The target is an alpha/beta hydrolase from Streptomyces, and the binder is a 63-residue minibinder.

Target sequence: MAFFAADHPERVGRLAILEAVIPGLTPSPPFFGPAAVNLKLWQFGFNRLTDLNEELVRGRERLFVGYQFAKKAATPDAIPAYAVDVYVDAIAADPRALRASFEYYRAWDETIAQNEQRSRTRLTLPVLALGGALWSGANAAQTMRLAADDVTGVVLDDCGHYPAEEQPARFVEILEDFLAANR

Starting binder, the first reference: MRYKARLLGGAIMYVNDDGVVIVRDPLHDYAPIVVMEFDSPEDALELFSPYIVSIEEVDDDDN

Co-folded model of the target and the binder:
């Protein structure tokens, strides 16, 4: 999605991106590390598997999605149940949605190549990079600065990997200020 | 006018009257939320049309 703006620079005036990593540009941590790092990384390996991951998750979508939110948000209850239900229902209603979500990770090597090619032409539009202090923190902005010239970084205190769901009022305030700025 | 769309892969897209697009995809762990500003909602919908599974118009209702 971030490089959707790079492919269509005349159509997108501003970009805000939350908790992002850019495959091919953002440094990858070691495969083996402390248990806390494994919590952040395990799904990248699991989601790239062929066939088995879908078979394990089908019929257990609430478990799979709920685990991610509970472990990556600031607290296990930080994301309201109705928001979790929206995402669970989206992938449970259509097996193609679940498959497509894993296909993003299965295409990792191609995504890396595309991002390396795209990054030779830097984004010049204003970018807001927002990170949760308990997950990406300032790395969200540092990652976007690998590909963009005009990055405003914001870090939300007491916030994990899902700032829009965890702190919707604060997210909207920051976004509105960004969109209203003279640029 | 406002639009809510479901995209391929389970992402939820919101488009407002000013052409601001919010894409929410928490299963896309390396880009869970992206916001893009387009010139108009029609311009945004044209560009995203190949990826839209379903779309509904939501008039003046918040949430």
């Amino acid at each position: 999605m971030a490089f959707f703006a790079a492919d269509h620079p005349e159509r997108v005036g501003r970009l805000a991106i939350l908790e992002a990593v850019i495959p091919g540009l953002t440094p990858s941590p070691p495969f083996f590390g402390p248990a806390a790092v494994n919590l952040k990384l395990w799904q990248f390996g699991f989601n790239r598997l062929t066939d088995l991951n879908e078979e394990l998750v089908r019929g257990r979508e609430r478990l799979f999605v709920g685990y991610q939110f509970a472990k990556k948000a600031a607290t296990p209850d930080a994301i309201p149940a109705y928001a979790v239900d929206v995402y669970v229902d989206a992938i449970a209603a259509d097996p193609r949605a679940l498959r497509a979500s894993f296909e993003y990770y299965r295409a990792w090597d191609e995504t890396i190549a595309q991002n390396e090619q795209r990054s030779r032409t830097r984004l010049t539009l204003p970018v807001l990079a927002l990170g949760g202090a308990l997950w990406s923190g300032a790395n969200a902005a540092q990652t976007m600065r690998l590909a963009a010239d005009d990055v405003t970084g914001v870090v939300l205190d007491d916030c994990g990997h899902y700032p829009a769901e965890e702190q919707p009022a604060r997210f909207v305030e920051i976004l509105e200020d960004f969109l209203a700025a003279n640029r | 006018m406002r639009y809510k769309a479901r995209l391929l892969g389970g992402a939820i897209m919101y488009v407002n009257d000013d052409g601001v697009v919010i894409v929410r995809d928490p299963l896309h762990d390396y880009a869970p939320i992206v916001v893009m500003e387009f010139d108009s909602p029609e311009d945004a919908l044209e560009l995203f049309s190949p990826y839209i599974v379903s779309i509904e118009e939501v008039d003046d209702d918040d949430n």

Everything below is computed, not measured: a structure prediction model supplied the complexes, and its score for the interface was used to infer what each sequence change does.

The first variant carries two swaps in the binder's loop, L27F and Y30I, and it comes out level with the reference in the prediction. In the reference, L27 touches the target's I91 and its backbone hydrogen-bonds to Y105, while Y30 sits among V21, P23, F44, Y105 and W108. F27 reaches F64, V65, I91 and S101 but loses the backbone bond to Y105. I30 keeps the backbone pairing with V21 and most of the old neighbors, trading Y105 for Y104. A plausible reading is that one greasy side chain stands in for another at both positions. The reference stays as it was.

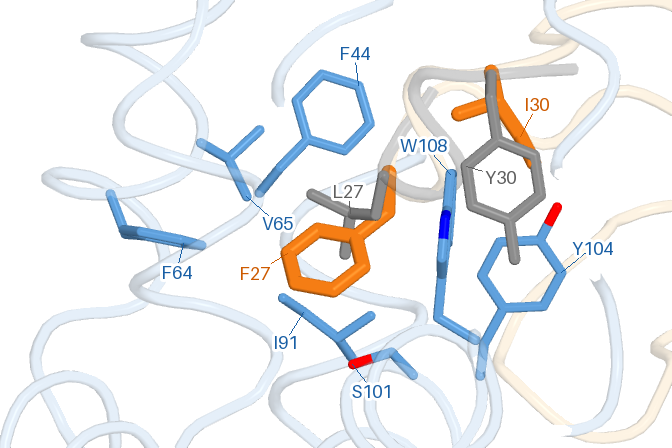
Close-up of L27F and Y30I, with the old side chains in gray, the new ones in orange and target residues including F64, I91, Y104 and W108 in blue. In every panel, a dashed line is a polar contact in that particular model; the text goes by what most predictions agree on, which may be fewer bonds.

Next come G10E, on a binder strand, and Y30M, in the loop. Predicted affinity is essentially unchanged, so the reference is kept. G10 lies at the fringe of the interface, near the target's A90 and A97, and E10 is just as peripheral, grazing only A100. M30 still rests against V21, P23, Y104 and W108, but the contact with F44 and the backbone pairing with V21 are gone. The neighboring L27 also loses its backbone bond to Y105. The contacts alone would suggest a small loss, yet the score doesn't show one.

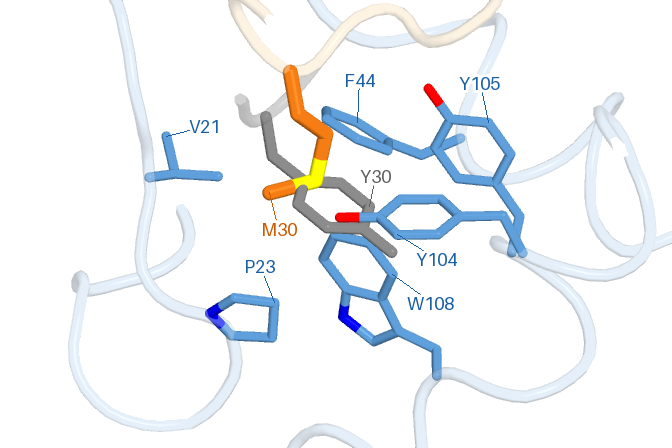
Close-up of Y30M beside the target's V21, P23, F44, Y104, Y105 and W108.

The third variant makes Y30M alone, which isolates that swap. The calculation again favors neither side, and the reference doesn't change. This time M30 keeps the backbone pairing with V21 and touches everything Y30 did, namely V21, P23, F44, Y105 and W108, with Y104 added. Methionine is nonpolar and roughly long enough to cover the same surface, which probably explains why losing the aromatic ring costs nothing visible here.

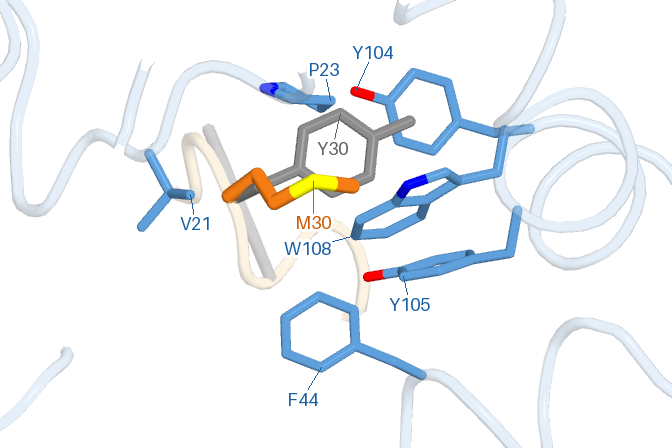
Close-up of Y30M as a single swap, with the target's V21, F44, Y104 and W108 among the residues drawn.

R24M and I33T, on two neighboring stretches of the binder's sheet, are made together. This variant is far superior by the score and becomes the new reference. R24 had rested on the target's Y87; M24 instead contacts A164 and E165. T33 does just what I33 did, pairing backbone to backbone with L18 and touching L18 and A164. The changed contacts therefore sit mostly at position 24, where an uncharged, flexible side chain may suit the small nonpolar A164 better than a charged one. Still, the two swaps came together, so the gain can't be assigned to either.

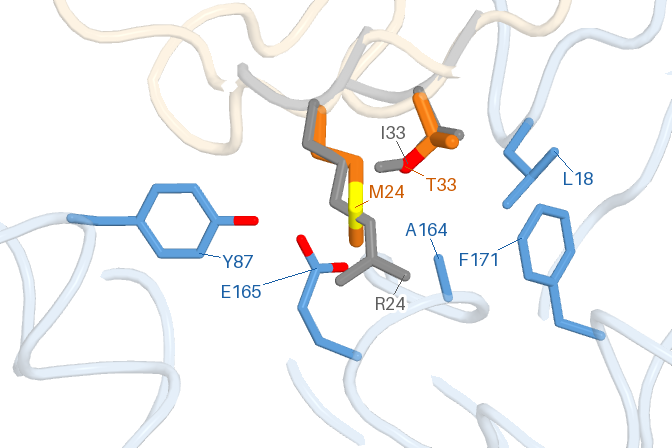
Close-up of R24M and I33T near the target's L18, Y87, A164, E165 and F171.

On that new reference, the next variant combines R6I, on the binder's first strand, with A31F, in the loop. It is expected to be a weaker binder, so the reference stands. R6 rests on the target's A90, and I6 hardly reaches it. A31 touches only I17, whereas the much larger F31 contacts A2, F3, I17, A20, V21 and I22. More contact, then, doesn't bring a better score. Meanwhile D29 loses a hydrogen bond to Q43 and T33 loses its contact with A164. Perhaps the bulk of phenylalanine disturbs a close fit, but R6I may share the blame.

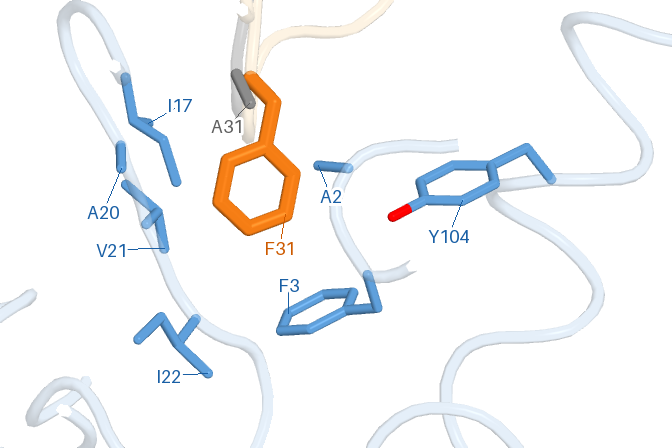
Close-up of A31F against the target's A2, F3, I17, A20, V21, I22 and Y104.

L8I and Y30F, both in loops, give a variant that ties with the reference, which is retained. L8 has no lasting contact with the target, and I8 only brushes A100. At position 30, phenylalanine keeps the backbone pairing with V21 and the contacts with P23, F44, Y104 and W108, while Y105 drops out and V21 is touched instead. The nearby H28 loses its hydrogen bond to Y104. Since Y30F removes little more than a hydroxyl group, the likely inference is that this hydroxyl matters little to the prediction.

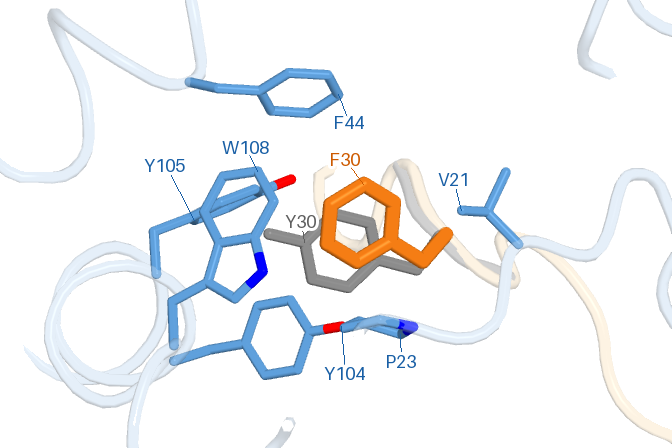
Close-up of Y30F among the target's V21, P23, F44, Y104, Y105 and W108.

Two loop prolines are replaced next, by P26W and P32T. The variant comes out behind in the prediction, and the reference holds. P26 lies against F69, Y87 and Y162; W26 spreads over V65, F69, Y87, A90 and I91 but leaves Y162. P32 touches E19, H161 and Y162. T32 gives up E19 and gains polar links, a backbone pairing with L18 and a side-chain hydrogen bond to the backbone of H161. These additions don't pay off. One cost is visible close by: L27 no longer touches I91, possibly because the large tryptophan now does.

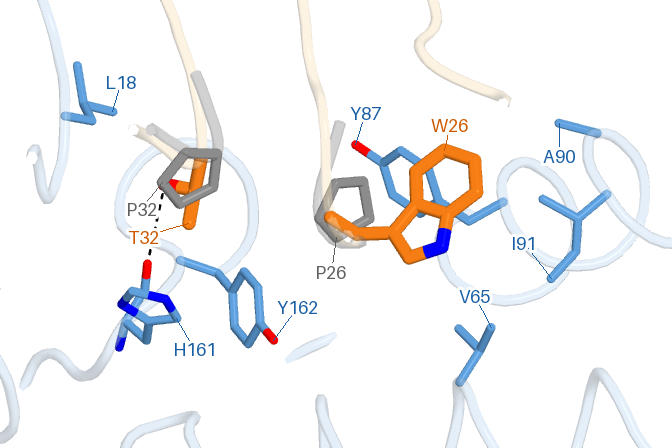
Close-up of P26W and P32T, with the target's L18, V65, Y87, A90, I91, H161 and Y162.

Y30D returns to the loop position already tried with I, M and F, and D39L changes a second loop residue. Together they are favored by the calculation, and this variant becomes the reference. D30 gives up the contacts with P23, F44, Y105 and W108. It keeps the backbone pairing with V21, touches V21 and Y104, and forms a hydrogen bond to Y104. L39, like D39, is only marginally in contact with R11, with E10 now also nearby. Aspartate's polarity suits the bond to Y104, but a smaller contact area makes the gain hard to explain, and D39L may contribute to it.

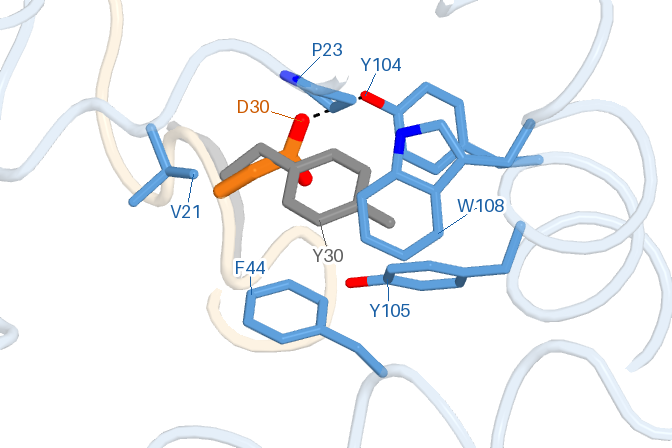
Close-up of Y30D with the target's V21, P23, F44, Y104, Y105 and W108.

P32R, in the loop, is paired with E37D, on the strand that follows it. The variant is far inferior by the score, and the reference is unchanged. R32 forms a salt bridge with the target's E165 and still touches Y162, but contacts with E19 and H161 disappear. D37 keeps the backbone pairing with G13 and R14 and the salt bridge with R14, while its shorter side chain no longer reaches L179. P26 also loses F69 and Y162. A new salt bridge evidently doesn't offset the rest, though the split between the two swaps is unknown.

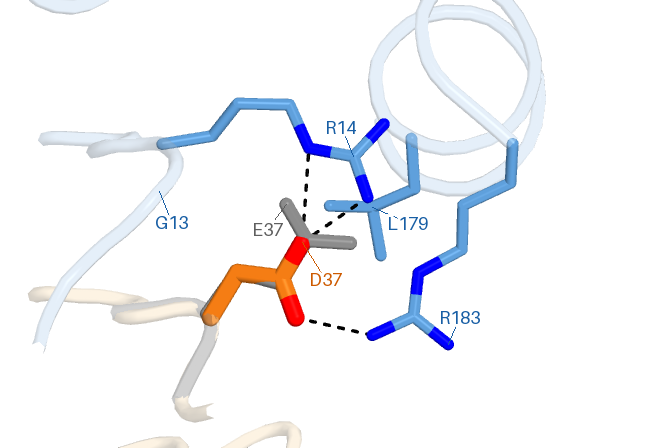
Close-up of E37D near the target's G13, R14, L179 and R183.

D29S, in the loop, and D43E, on the binder's helix, leave predicted affinity about where it was, so the reference is kept. D29 is richly connected: a salt bridge with K72, a hydrogen bond to H161, and backbone bonds to Y105 and H161. S29 can't form the salt bridge because it carries no charge, but its side chain hydrogen-bonds to Q43 and K72 and the backbone bonds survive. E43 preserves the salt bridge with R11 that D43 made. Polar replacements thus seem able to cover for the originals here, even though E46 loses its own salt bridge with R11.

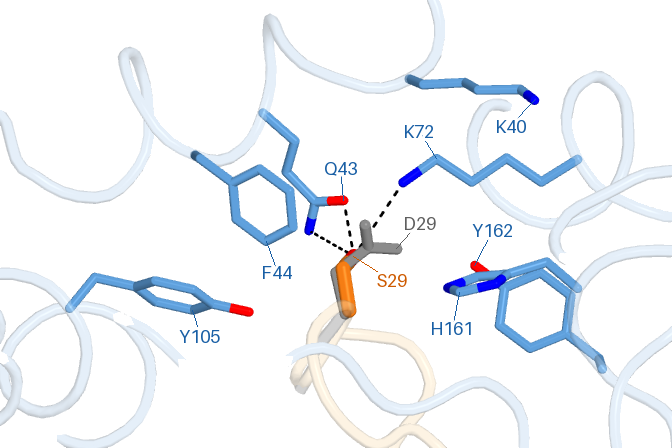
Close-up of D29S surrounded by the target's K40, Q43, F44, K72, Y105, H161 and Y162.

P32S and F38W form the next pair, one in the loop and one on the strand. This variant is disfavored by the calculation, and the reference remains. S32 resembles the earlier T32: it pairs with L18 through the backbone, hydrogen-bonds to the backbone of H161 and touches Y162, while E19 is lost. W38 keeps F38's contacts with R11 and V12 and adds H8. The losses show up next door, where D29 gives up its backbone bond to H161 and its packing there, and L27 leaves F64. Polar bonds at position 32 again fail to make up for the missing proline, as far as a paired test can tell.

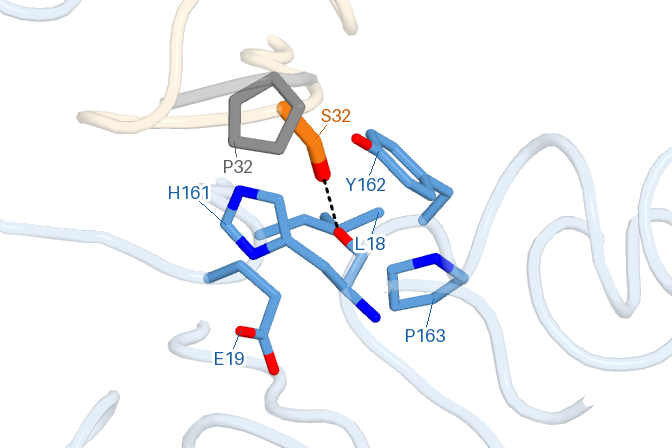
Close-up of P32S with the target's L18, E19, H161, Y162 and P163.

P26Y and H28L alter two nearby loop residues, and the result is expected to be a much weaker binder. The reference stays. Y26 retains only Y87 of the three residues P26 touches, losing F69 and Y162. L28 still leans on Y104 and adds S101, but a nonpolar side chain can't replace the hydrogen bond from H28 to Y104. Contacts elsewhere thin out too: R6 leaves A90, I12 leaves Y87 and M24 leaves E165. The broad loss fits the poor score, without showing which swap is responsible.

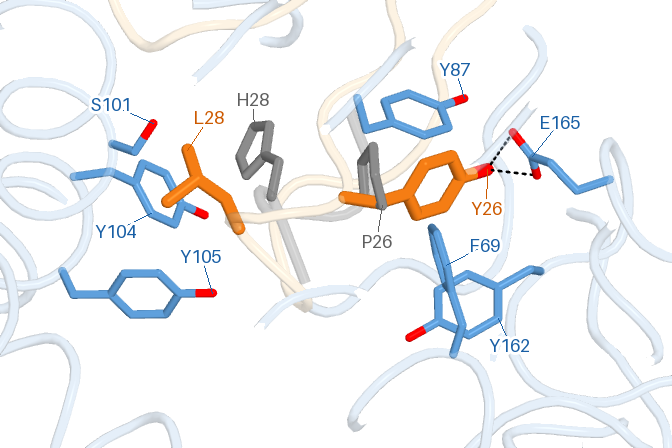
Close-up of P26Y and H28L beside the target's F69, Y87, S101, Y104, Y105, Y162 and E165.

V53L is a single swap on the binder's last strand, and it neither gains nor loses by the score, so nothing is carried forward. V53 has no steady contact with the target. The longer L53 reaches D94 and A97, and nearby L8 and G9 pick up contacts with R96, A97 and A100. On the other side, E37 loses L179. The added contacts are at the edge of the interface, and they seem to be worth little to the prediction.

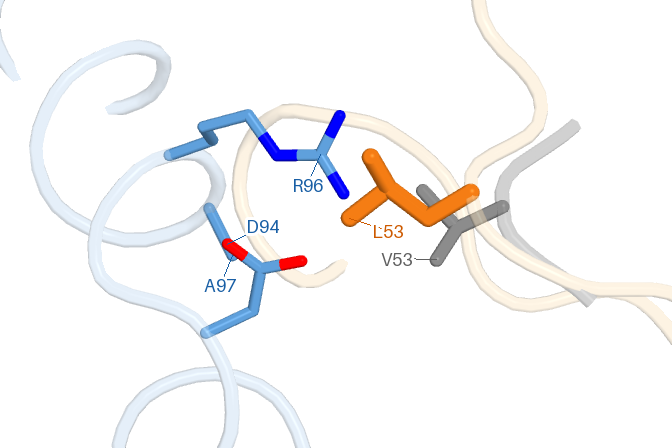
Close-up of V53L near the target's D94, R96 and A97.

P32L tests the loop proline on its own. It falls far behind in the prediction, and the reference stands. Strikingly, L32 touches the same three residues as P32: E19, H161 and Y162. Its own contacts therefore don't explain the drop. Around it, D29 loses its backbone bond to H161 and its packing there, L27 loses F64, and H28 shifts toward S101 and Y105. The damage may lie in how the loop settles, but that is only a guess; what the variant does isolate is a strong predicted preference for proline over leucine.

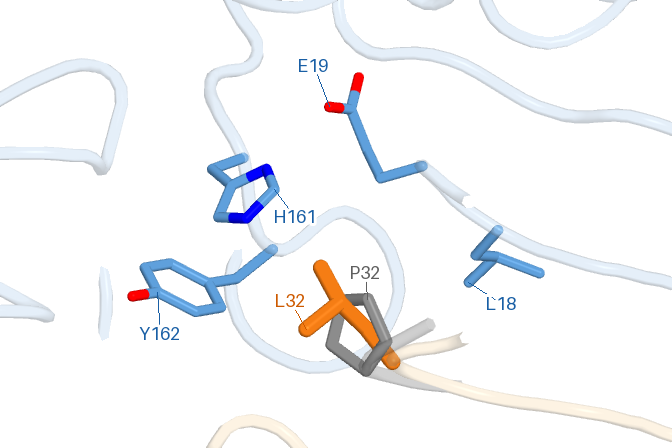
Close-up of P32L with the target's L18, E19, H161 and Y162.

M36F is another single swap, in the strand that pairs with the target's edge. It is superior by the score and becomes the new reference. M36 contacts F4 and V12. F36 keeps both and adds M1, A5 and L15, with no other contact change of note. All of these target residues are nonpolar, so the larger aromatic side chain probably covers more greasy surface. Because nothing else was altered, the gain belongs to this swap.

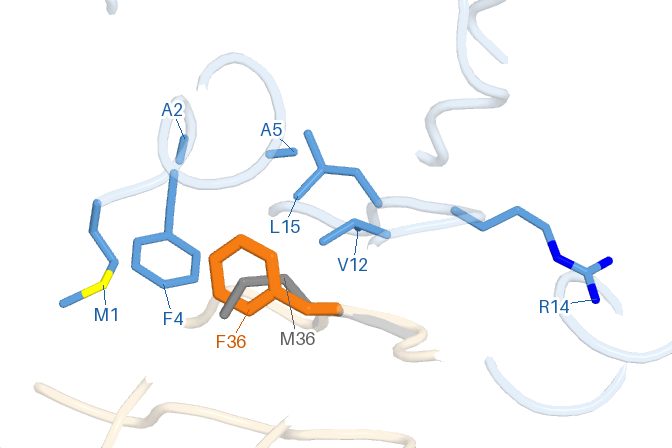
Close-up of M36F among the target's M1, A2, F4, A5, V12, R14 and L15.

The next variant pairs D30F with F36M, the second of which undoes the previous swap. Predicted affinity is lower, and the reference is retained. F30 regains P23 and F44 and keeps V21 and W108, but loses Y104 and the hydrogen bond to it. M36 shrinks back to F4 and V12, giving up M1, A5 and L15. Some loss is expected from F36M alone, given the preceding comparison, so the pair can't say whether D30F hurts, helps or does nothing.

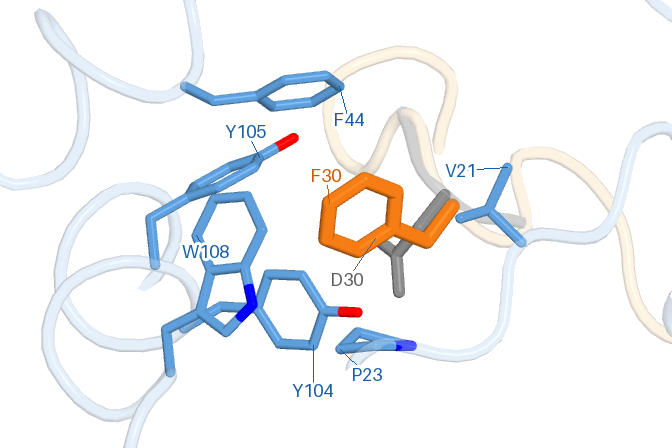
Close-up of D30F with the target's V21, P23, F44, Y104, Y105 and W108.

The best design overall is therefore the M36F variant, which carries R24M, I33T, Y30D, D39L and M36F and is predicted to be far better than the starting binder.

Final binder: MRYKARLLGGAIMYVNDDGVVIVMDPLHDDAPTVVFEFLSPEDALELFSPYIVSIEEVDDDDN

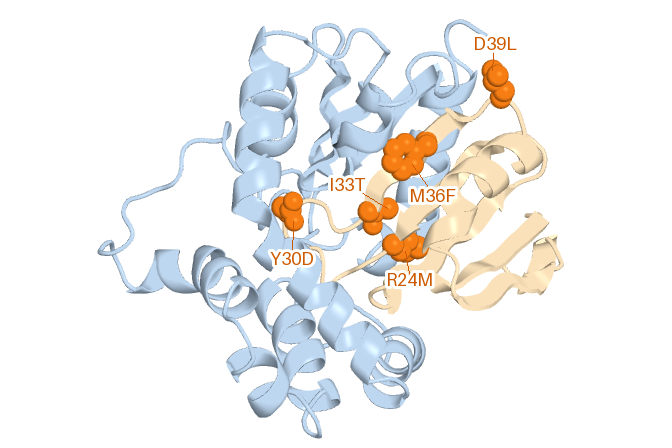
The whole final complex, with the target in pale blue, the binder in pale orange and the side chains that differ from the start as orange spheres.

What do the predictions favor against this target? Along the strand from 33 to 37, they favor backbone pairing with the target's L18, A16, G13 and R14. Position 36 wants a large aromatic side chain against M1, F4, A5, V12 and L15, the best-isolated gain here. Position 37 suits an acid facing R14; the shorter aspartate was tried only alongside P32R, so its own cost is unknown. Acids at 43 and 46 likewise meet the positive charge of R11.

In the loop, position 32 should stay proline. Leucine alone is heavily disfavored, and threonine, serine and arginine all appear in losing pairs. Proline also looks preferable at 26, beside F69, Y87 and Y162, although tryptophan and tyrosine were tested only with other swaps. Position 29 wants a polar side chain near Q43, K72 and H161, and position 27 a nonpolar one near F64 and I91. Position 30 is forgiving: tyrosine, isoleucine, methionine and phenylalanine score alike in the earlier backgrounds, while aspartate arrived with a gain shared with D39L. Methionine at 24 and threonine at 33 are worth keeping as a pair.

The things to avoid are replacing the proline at 32, putting bulk at 31 without testing it alone, and counting contacts as if each were a gain. Several variants here touch more of the target and still score no better.